# Reshaping a minibinder against a NifU domain protein

The starting design is a 90-residue minibinder with four helices. Its second, third and fourth helices sit against a mostly helical face of the target, a NIF system FeS cluster assembly NifU C-terminal domain-containing protein.

Target sequence: MRERIEEVLEEIRPALAMHGGDIAFVGCDEATGVVKVRLQGACKGCPMSAITLKMGVEMALTDAVAGVTEVVAVEDEGA

Starting design: SNMSKKEFKQLRKDLEKQLDKLLKKNRKRIAKVLKAKGKKGKVKATLKRMKRVFLRDFKREPDKFGDVVEEGYSPKDIVQKYIDAQMPFV

Folding the sequences together gives this model.
């Protein structure tokens, strides 16, 4: 599961960059299908960009990776 | 955000109304993007999933959407910007 998630995230990085954003993989729970990510870049300080980009990542992962049911953005103010 | 429980309930209703309206308005645009990706048969499913993902995320983190409203975005603006942002990801 993790390897496929990371492959999809690499495929969508150009799309995130179009919005001034980036993303880091934090973890996944294979039993529940919950994936944790951290949004980075210019979208971090913009509420509108943050919600739309997170939902875009969720759309891509739930479509491309069997077993992924939900994506959660974890907040990390500068780490 | 500083929004009350009643205000979030109204916001959800407003957002769902705009999702229905704007997803329908953007159906041809979304179909064109999906066709280019070899996903021509997936238009209806994609529209349903875009609505489902949006409303599920609102239910889980309403304060983040409230922050967007407090920045001055209307429900229409939020949904239109969401649809625009999803085109690279569909």
């Amino acid at each position: 599961m993790r390897e496929r998630i990371e492959e999809v995230l690499e495929e969508i990085r150009p799309a995130l960059a179009m919005h001034g954003g980036d993303i880091a993989f934090v973890g996944c729970d294979e039993a529940t299908g919950v994936v944790k990510v951290r949004l980075q870049g210019a979208c971090k300080g913009c509420p509108m960009s943050a919600i739309t980009l997170k939902m875009g990542v969720e759309m891509a992962l739930t479509d491309a990776v069997a077993g992924v049911t939900e994506v959660v953005a974890v907040e990390d103010e500068g780490a | 955000s500083n929004m009350s429980k009643k205000e979030f309930k109204q916001l959800r209703k407003d957002l769902e109304k705009q999702l229905d309206k704007l997803l329908k308005k953007n159906r041809k645009r979304i179909a064109k993007v999906l066709k280019a990706k070899g996903k021509k048969g997936k238009v209806k499913a994609t529209l349903k999933r875009m609505k489902r993902v949006f409303l599920r995320d609102f239910k889980r983190e309403p304060d983040k959407f409230g922050d967007v409203v407090e920045e001055g975005y209307s429900p229409k603006d939020i949904v239109q910007k969401y649809i625009d942002a999803q085109m690279p990801f569909v």

The binder covers target Met48, Ile51, Met55 and Met59 with largely nonpolar side chains, bordered by salt bridges to target Lys54, Glu58, Asp63 and Glu70. Near the binder's tail, Phe89 reaches a patch around target Ile12 and Leu16.

All structures and binding effects here are computed by a structure prediction model, not measured. Each variant makes replacements in the parent, the best binder so far, and is compared with it.

## Lysine 39 to aspartate, glutamate 71 to phenylalanine

Q: What comes of a charge reversal in a loop and a ring on helix 3?

A: A large predicted loss. Binder Phe71 touches target Pro47 as glutamate did, but Asp39 gives up the salt bridge to target Asp63, whose charge it now shares. Helix 2 also loses contacts with target Lys54, Met55 and Met59. Neither replacement can be blamed alone.

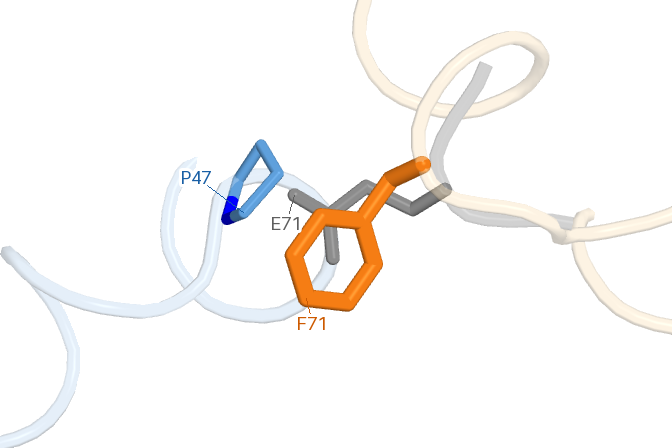
Glutamate 71 to phenylalanine beside target Pro47, with the old side chain gray, the new one orange and the target's residues blue. Only one of the repeated predictions is pictured each time, with dashes for its possible hydrogen bonds; the text counts only contacts that most of the models share.

## Valine 53 to isoleucine, glutamine 80 to methionine

Q: How do more hydrophobic side chains on helices 2 and 4 fare?

A: Predicted binding is improved, and both replacements carry forward. Binder Ile53 meets target Met55, Glu58 and Met59 as valine did, and Arg49 gains a hydrogen bond to the target Met59 backbone. Binder Met80 makes no lasting contact, so a snugger fit by isoleucine is plausible, though not isolated.

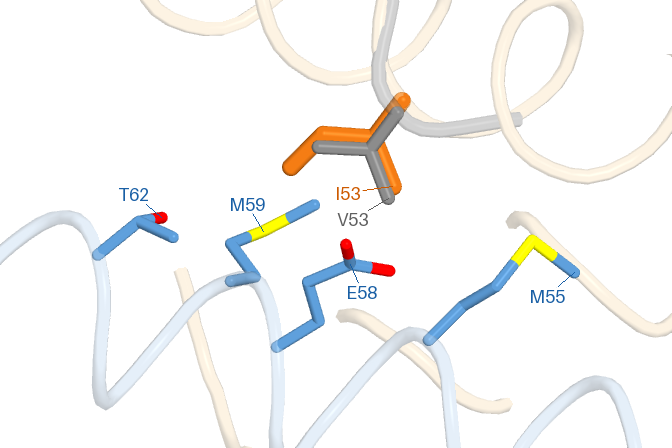
Valine 53 to isoleucine, with target Met55, Glu58, Met59 and Thr62.

## Glutamate 61 to histidine

Q: What does histidine do in the loop after helix 2?

A: Predicted binding is essentially unchanged, so the parent stays. Glutamate only grazed target Lys54, and histidine finds no stable partner. Some contacts vanish elsewhere, including binder Arg56's salt bridge to target Glu58, at no evident cost.

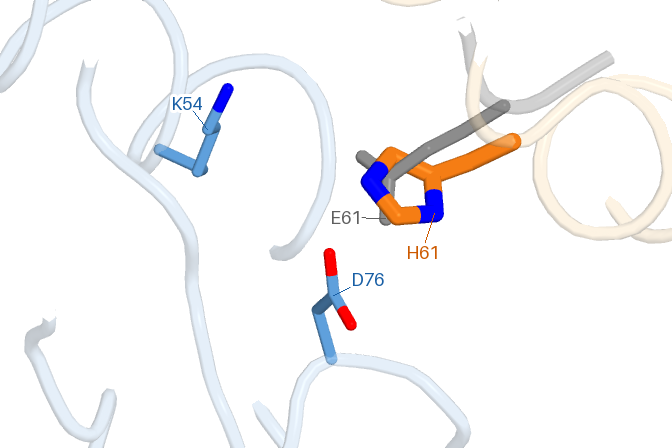
Glutamate 61 to histidine, with target Lys54 and Asp76.

## Alanine 85 to aspartate, phenylalanine 89 to histidine

Q: What if the end of helix 4 becomes more polar?

A: The variant is predicted to bind more weakly. Binder Asp85 adds a hydrogen bond to target Thr52, but His89 loses phenylalanine's contacts with target Ala15, Leu16 and Leu53. A smaller, polar ring probably suits this greasy patch less well.

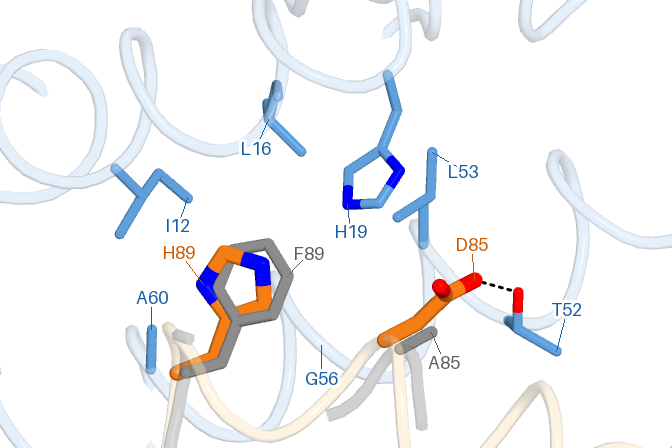
Phenylalanine 89 to histidine and alanine 85 to aspartate, with target Ile12, Leu16, Thr52 and Leu53.

## Glutamate 71 to aspartate

Q: Does the length of this helix 3 acid matter?

A: Predicted affinity stays about level, and the parent is kept. The shorter side chain merely brushes target Pro47, where glutamate rested, suggesting that this contact contributes little.

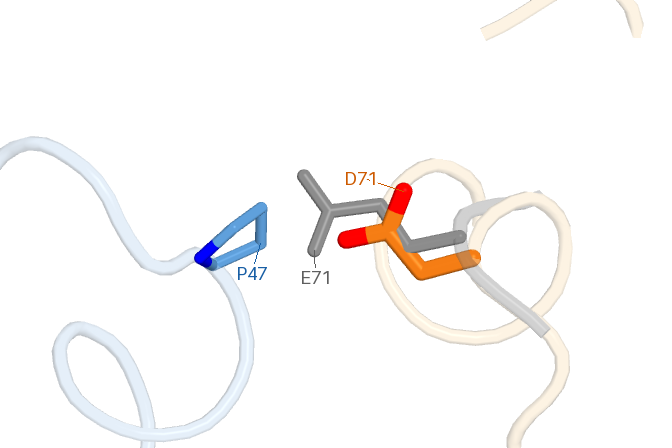
Glutamate 71 to aspartate beside target Pro47.

## Lysine 39 to histidine, lysine 64 to isoleucine

Q: What happens without these loop and helix 3 lysines?

A: Predicted binding is reduced. Binder Ile64 settles against target Pro47 and Ile51, where lysine only skimmed the latter, but His39 loses the salt bridge to target Asp63. That bridge also disappeared with binder Asp39, hinting that a positive charge here is useful.

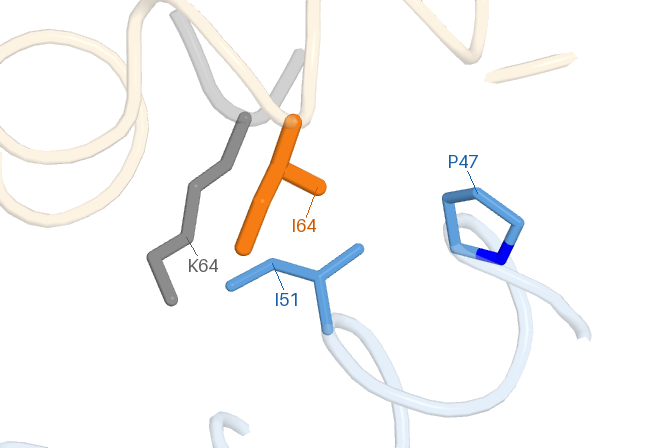
Lysine 64 to isoleucine, with target Pro47 and Ile51.

## Alanine 85 to serine, proline 88 to aspartate

Q: How do a hydroxyl and an acid fare on helix 4?

A: They bring a predicted gain, and both join the parent. Binder Ser85 keeps alanine's contact with target Thr52. Asp88 trades proline's contact with target Ala15 for a hydrogen bond to target His19, which binder Phe89 now touches too. The new bond may explain the gain, though serine could contribute.

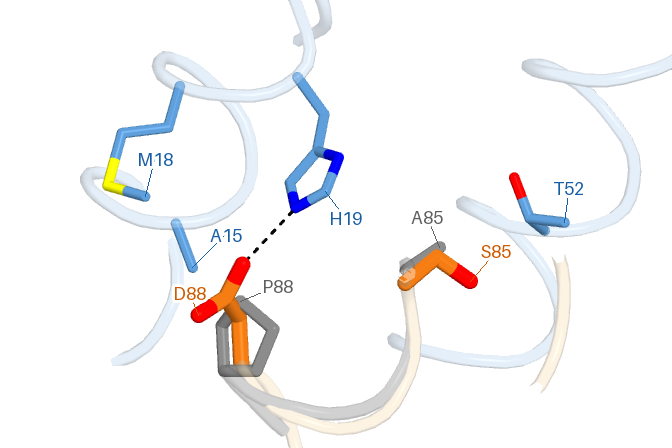
Proline 88 to aspartate and alanine 85 to serine, with target Ala15, Met18, His19 and Thr52.

## Glutamate 71 to glycine

Q: What if this side chain is removed altogether?

A: There is no appreciable predicted change, and glutamate stays. Glycine gives up the contact with target Pro47, further evidence that binder position 71 carries little of the interface.

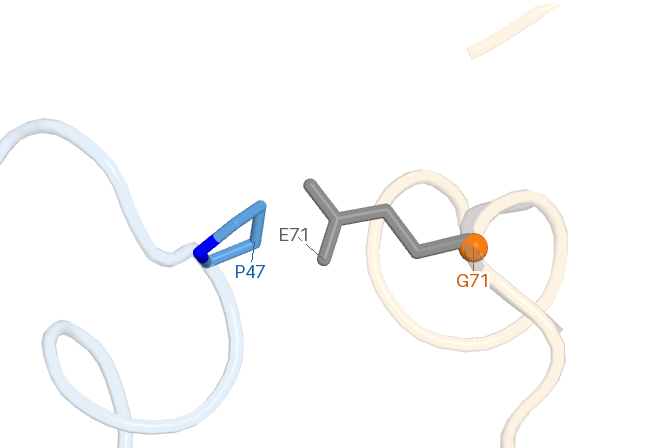
Glutamate 71 to glycine beside target Pro47.

## Methionine 50 to lysine, arginine 60 to asparagine

Q: What follows from moving a positive charge along helix 2?

A: Predicted affinity is lower. Binder Asn60 offers target Glu70 only a hydrogen bond, in place of arginine's salt bridge and packing. Lys50 still lies against target Met59, but brings a charge to a nonpolar neighbor, and binder Ile53 loses touch with target Met55. Either replacement could be responsible.

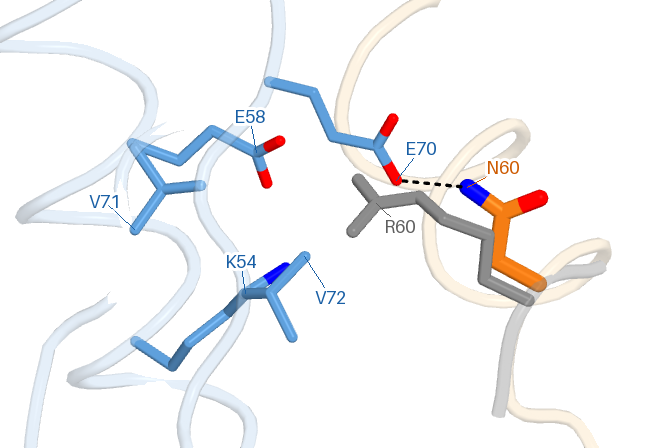
Arginine 60 to asparagine, with target Lys54, Glu58 and Glu70.

## Phenylalanine 8 to leucine

Q: Does a smaller hydrophobic residue on helix 1 make a difference?

A: Predicted binding is much the same, so the parent stands. Neither side chain holds a contact with the target, which fits the result.

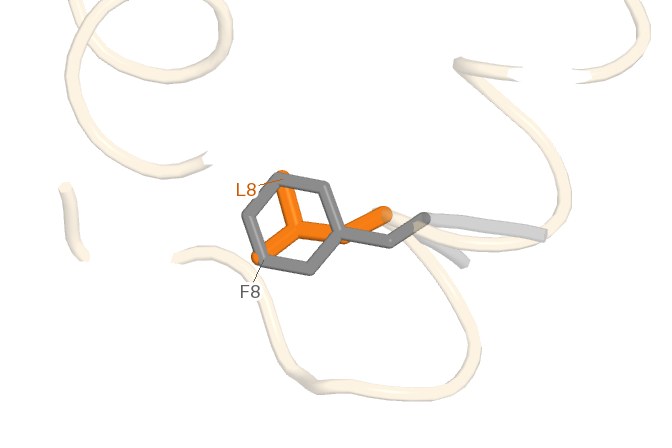
Phenylalanine 8 to leucine, with no target residue near enough to draw.

## Phenylalanine 65 to valine, tyrosine 82 to methionine

Q: What happens when helices 3 and 4 each give up a ring?

A: The variant is predicted to bind about as tightly as the parent, which stays. Binder Val65 loses target Met55 and scarcely reaches target Ile51. However, binder Met82 keeps tyrosine's contact with target Met55, and binder Met50 joins it there, perhaps compensating.

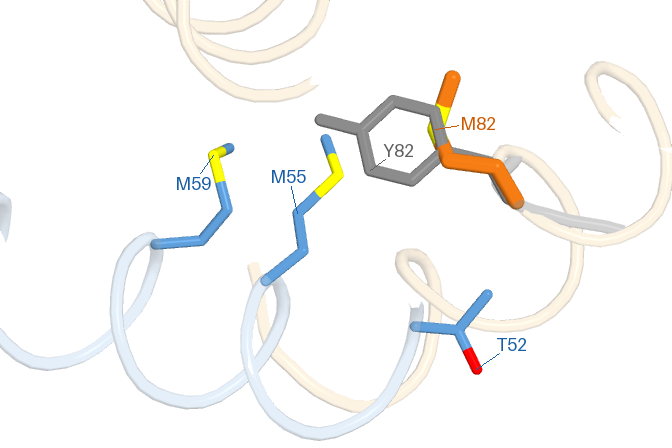
Tyrosine 82 to methionine, with target Thr52, Met55 and Met59.

## Aspartate 88 to glutamate, phenylalanine 89 to tyrosine

Q: How do slightly larger relatives fare at the end of helix 4?

A: The result is a predicted loss. Binder Glu88 drops the hydrogen bond to target His19. Tyr89 gains target Met59 but leaves target Ala15, His19 and Leu53. Both replacements are conservative, so this corner seems sensitive to exact shape.

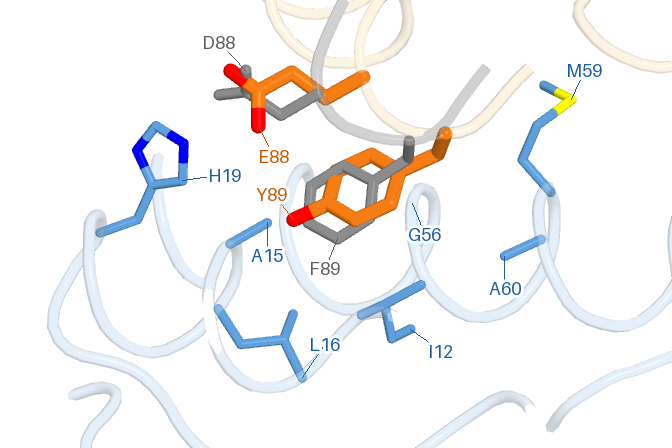
Phenylalanine 89 to tyrosine and aspartate 88 to glutamate, with target Ile12, Leu16, His19 and Met59.

## Aspartate 57 to threonine

Q: What does a neutral side chain do at this spot on helix 2?

A: The variant is predicted to bind more tightly and becomes the parent. Aspartate formed a salt bridge with target Lys54 but sat close to the negative target Glu58. Threonine hydrogen-bonds to that lysine and still rests against it and target Met55. Relief from repulsion probably outweighs the lost bridge.

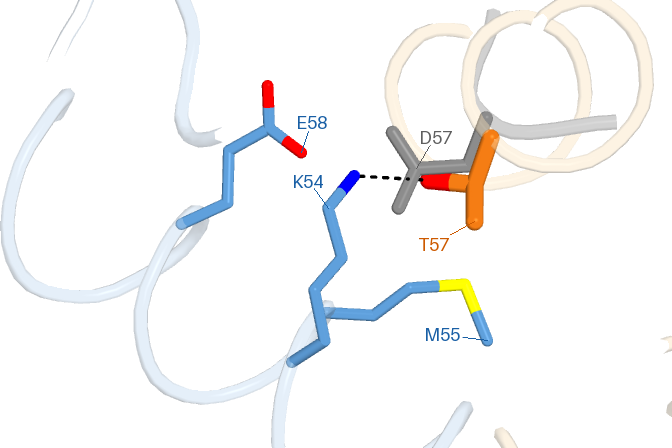
Aspartate 57 to threonine, with target Lys54, Met55 and Glu58.

## Arginine 49 to tyrosine, threonine 57 to serine

Q: What do a ring and a smaller alcohol do on helix 2?

A: They reduce predicted binding. Binder Arg49 had a salt bridge to target Asp63 and hydrogen bonds to target Thr52 and the Met59 backbone, whereas tyrosine just grazes that methionine. Binder Ser57 keeps the hydrogen bond to target Lys54 but no longer nestles against it. The lost arginine network is the likelier cause.

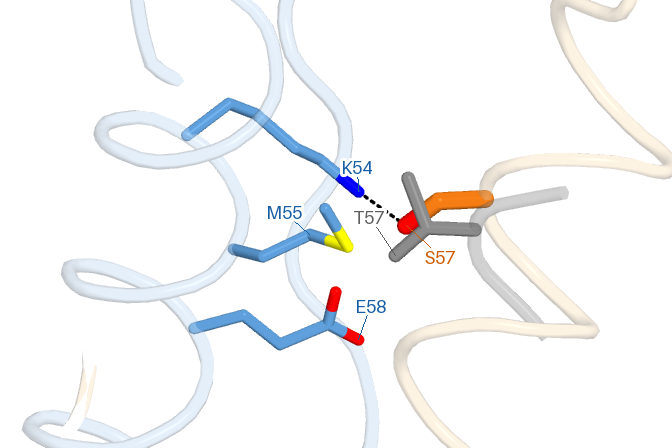
Threonine 57 to serine, with target Lys54, Met55 and Glu58.

## Tyrosine 73 to valine, phenylalanine 89 to glutamine

Q: What comes of replacing aromatics in a loop and on helix 4?

A: Predicted affinity falls. Binder Val73 loses tyrosine's contact with target Met48. Gln89 hydrogen-bonds to the target Gly56 backbone but abandons the hydrophobic patch, while binder Gln86 loses its own backbone bonds to target Thr52 and Gly56. The new bond apparently cannot repay these losses.

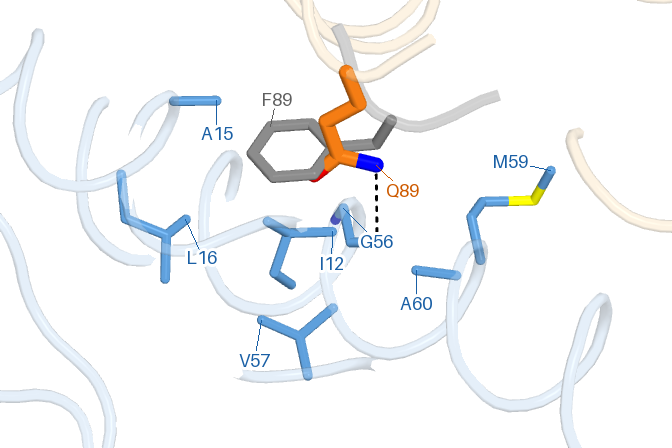
Phenylalanine 89 to glutamine, with target Ile12, Ala15, Leu16 and Gly56.

## Lysine 64 to phenylalanine, aspartate 88 to alanine

Q: What if charges on helices 3 and 4 give way to nonpolar groups?

A: Predicted binding is sharply reduced. Binder Phe64 stays against target Ile51 but cannot make lysine's salt bridge to target Glu75. Ala88 cannot hydrogen-bond to target His19, and binder Phe89 loses that histidine too. Polar pairing at one or both sites seems important.

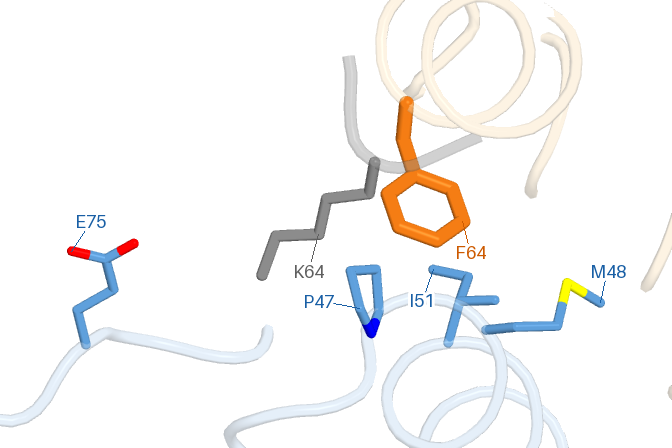
Lysine 64 to phenylalanine, with target Pro47, Met48, Ile51 and Glu75.

## Threonine 57 to tyrosine, serine 85 to glutamine

Q: How do bulkier side chains on helices 2 and 4 fare?

A: Predicted affinity is far lower. Binder Tyr57 exchanges the hydrogen bond to target Lys54 for bonds to target Glu58 and the Val71 backbone. Gln85 bonds to target Thr52 and reaches target His19. Meanwhile binder Phe89 loses that histidine, and binder Asp67 loses target Pro47. Crowding is possible, but the contacts do not explain so large a drop.

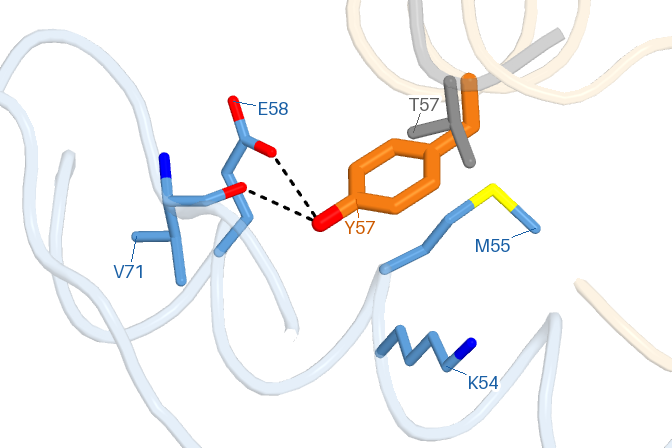
Threonine 57 to tyrosine, with target Lys54, Met55, Glu58 and Val71.

## The final design

The best design combines valine 53 to isoleucine, aspartate 57 to threonine, glutamine 80 to methionine, alanine 85 to serine and proline 88 to aspartate. Its predicted binding is greatly improved over the start, and its interface is modelled with confidence.

Final design: SNMSKKEFKQLRKDLEKQLDKLLKKNRKRIAKVLKAKGKKGKVKATLKRMKRIFLRTFKREPDKFGDVVEEGYSPKDIVMKYIDSQMDFV

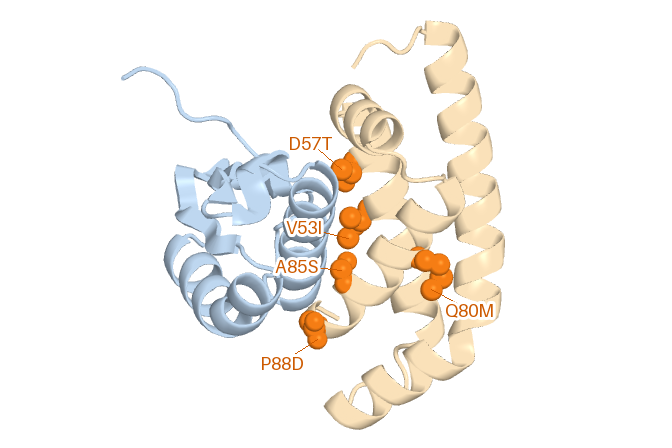
The whole final complex, with the target pale blue, the binder pale orange and side chains that differ from the start as orange spheres.

## What this target wants from a binder

The predictions favor a nonpolar center, with binder Met50, Ile53, Phe54 and Tyr82 covering target Met55 and Met59, and binder Val68, Tyr73 and Ile78 around target Met48. They also favor phenylalanine at binder position 89, against target Ile12, Leu16 and Leu53. Variants with histidine, tyrosine or glutamine there all show predicted losses, though each carries a second replacement.

Around that center, the cleanest evidence supports threonine at binder position 57, a small, neutral partner for target Lys54 that does not repel target Glu58. Paired replacements suggest keeping binder Asp88 for target His19, along with positive side chains facing the target's acids: binder Lys39 and Arg49 for target Asp63, binder Arg60 for target Glu70, and binder Lys64 for target Glu75.

Binder positions 8, 61 and 71 tolerate the single replacements tried, and positions 65 and 82 tolerate losing their rings together. The predictions disfavor an acid at position 57, added bulk at 57 and 85 together, a more polar residue at 89, and stripping away the charges that meet the target's acidic rim.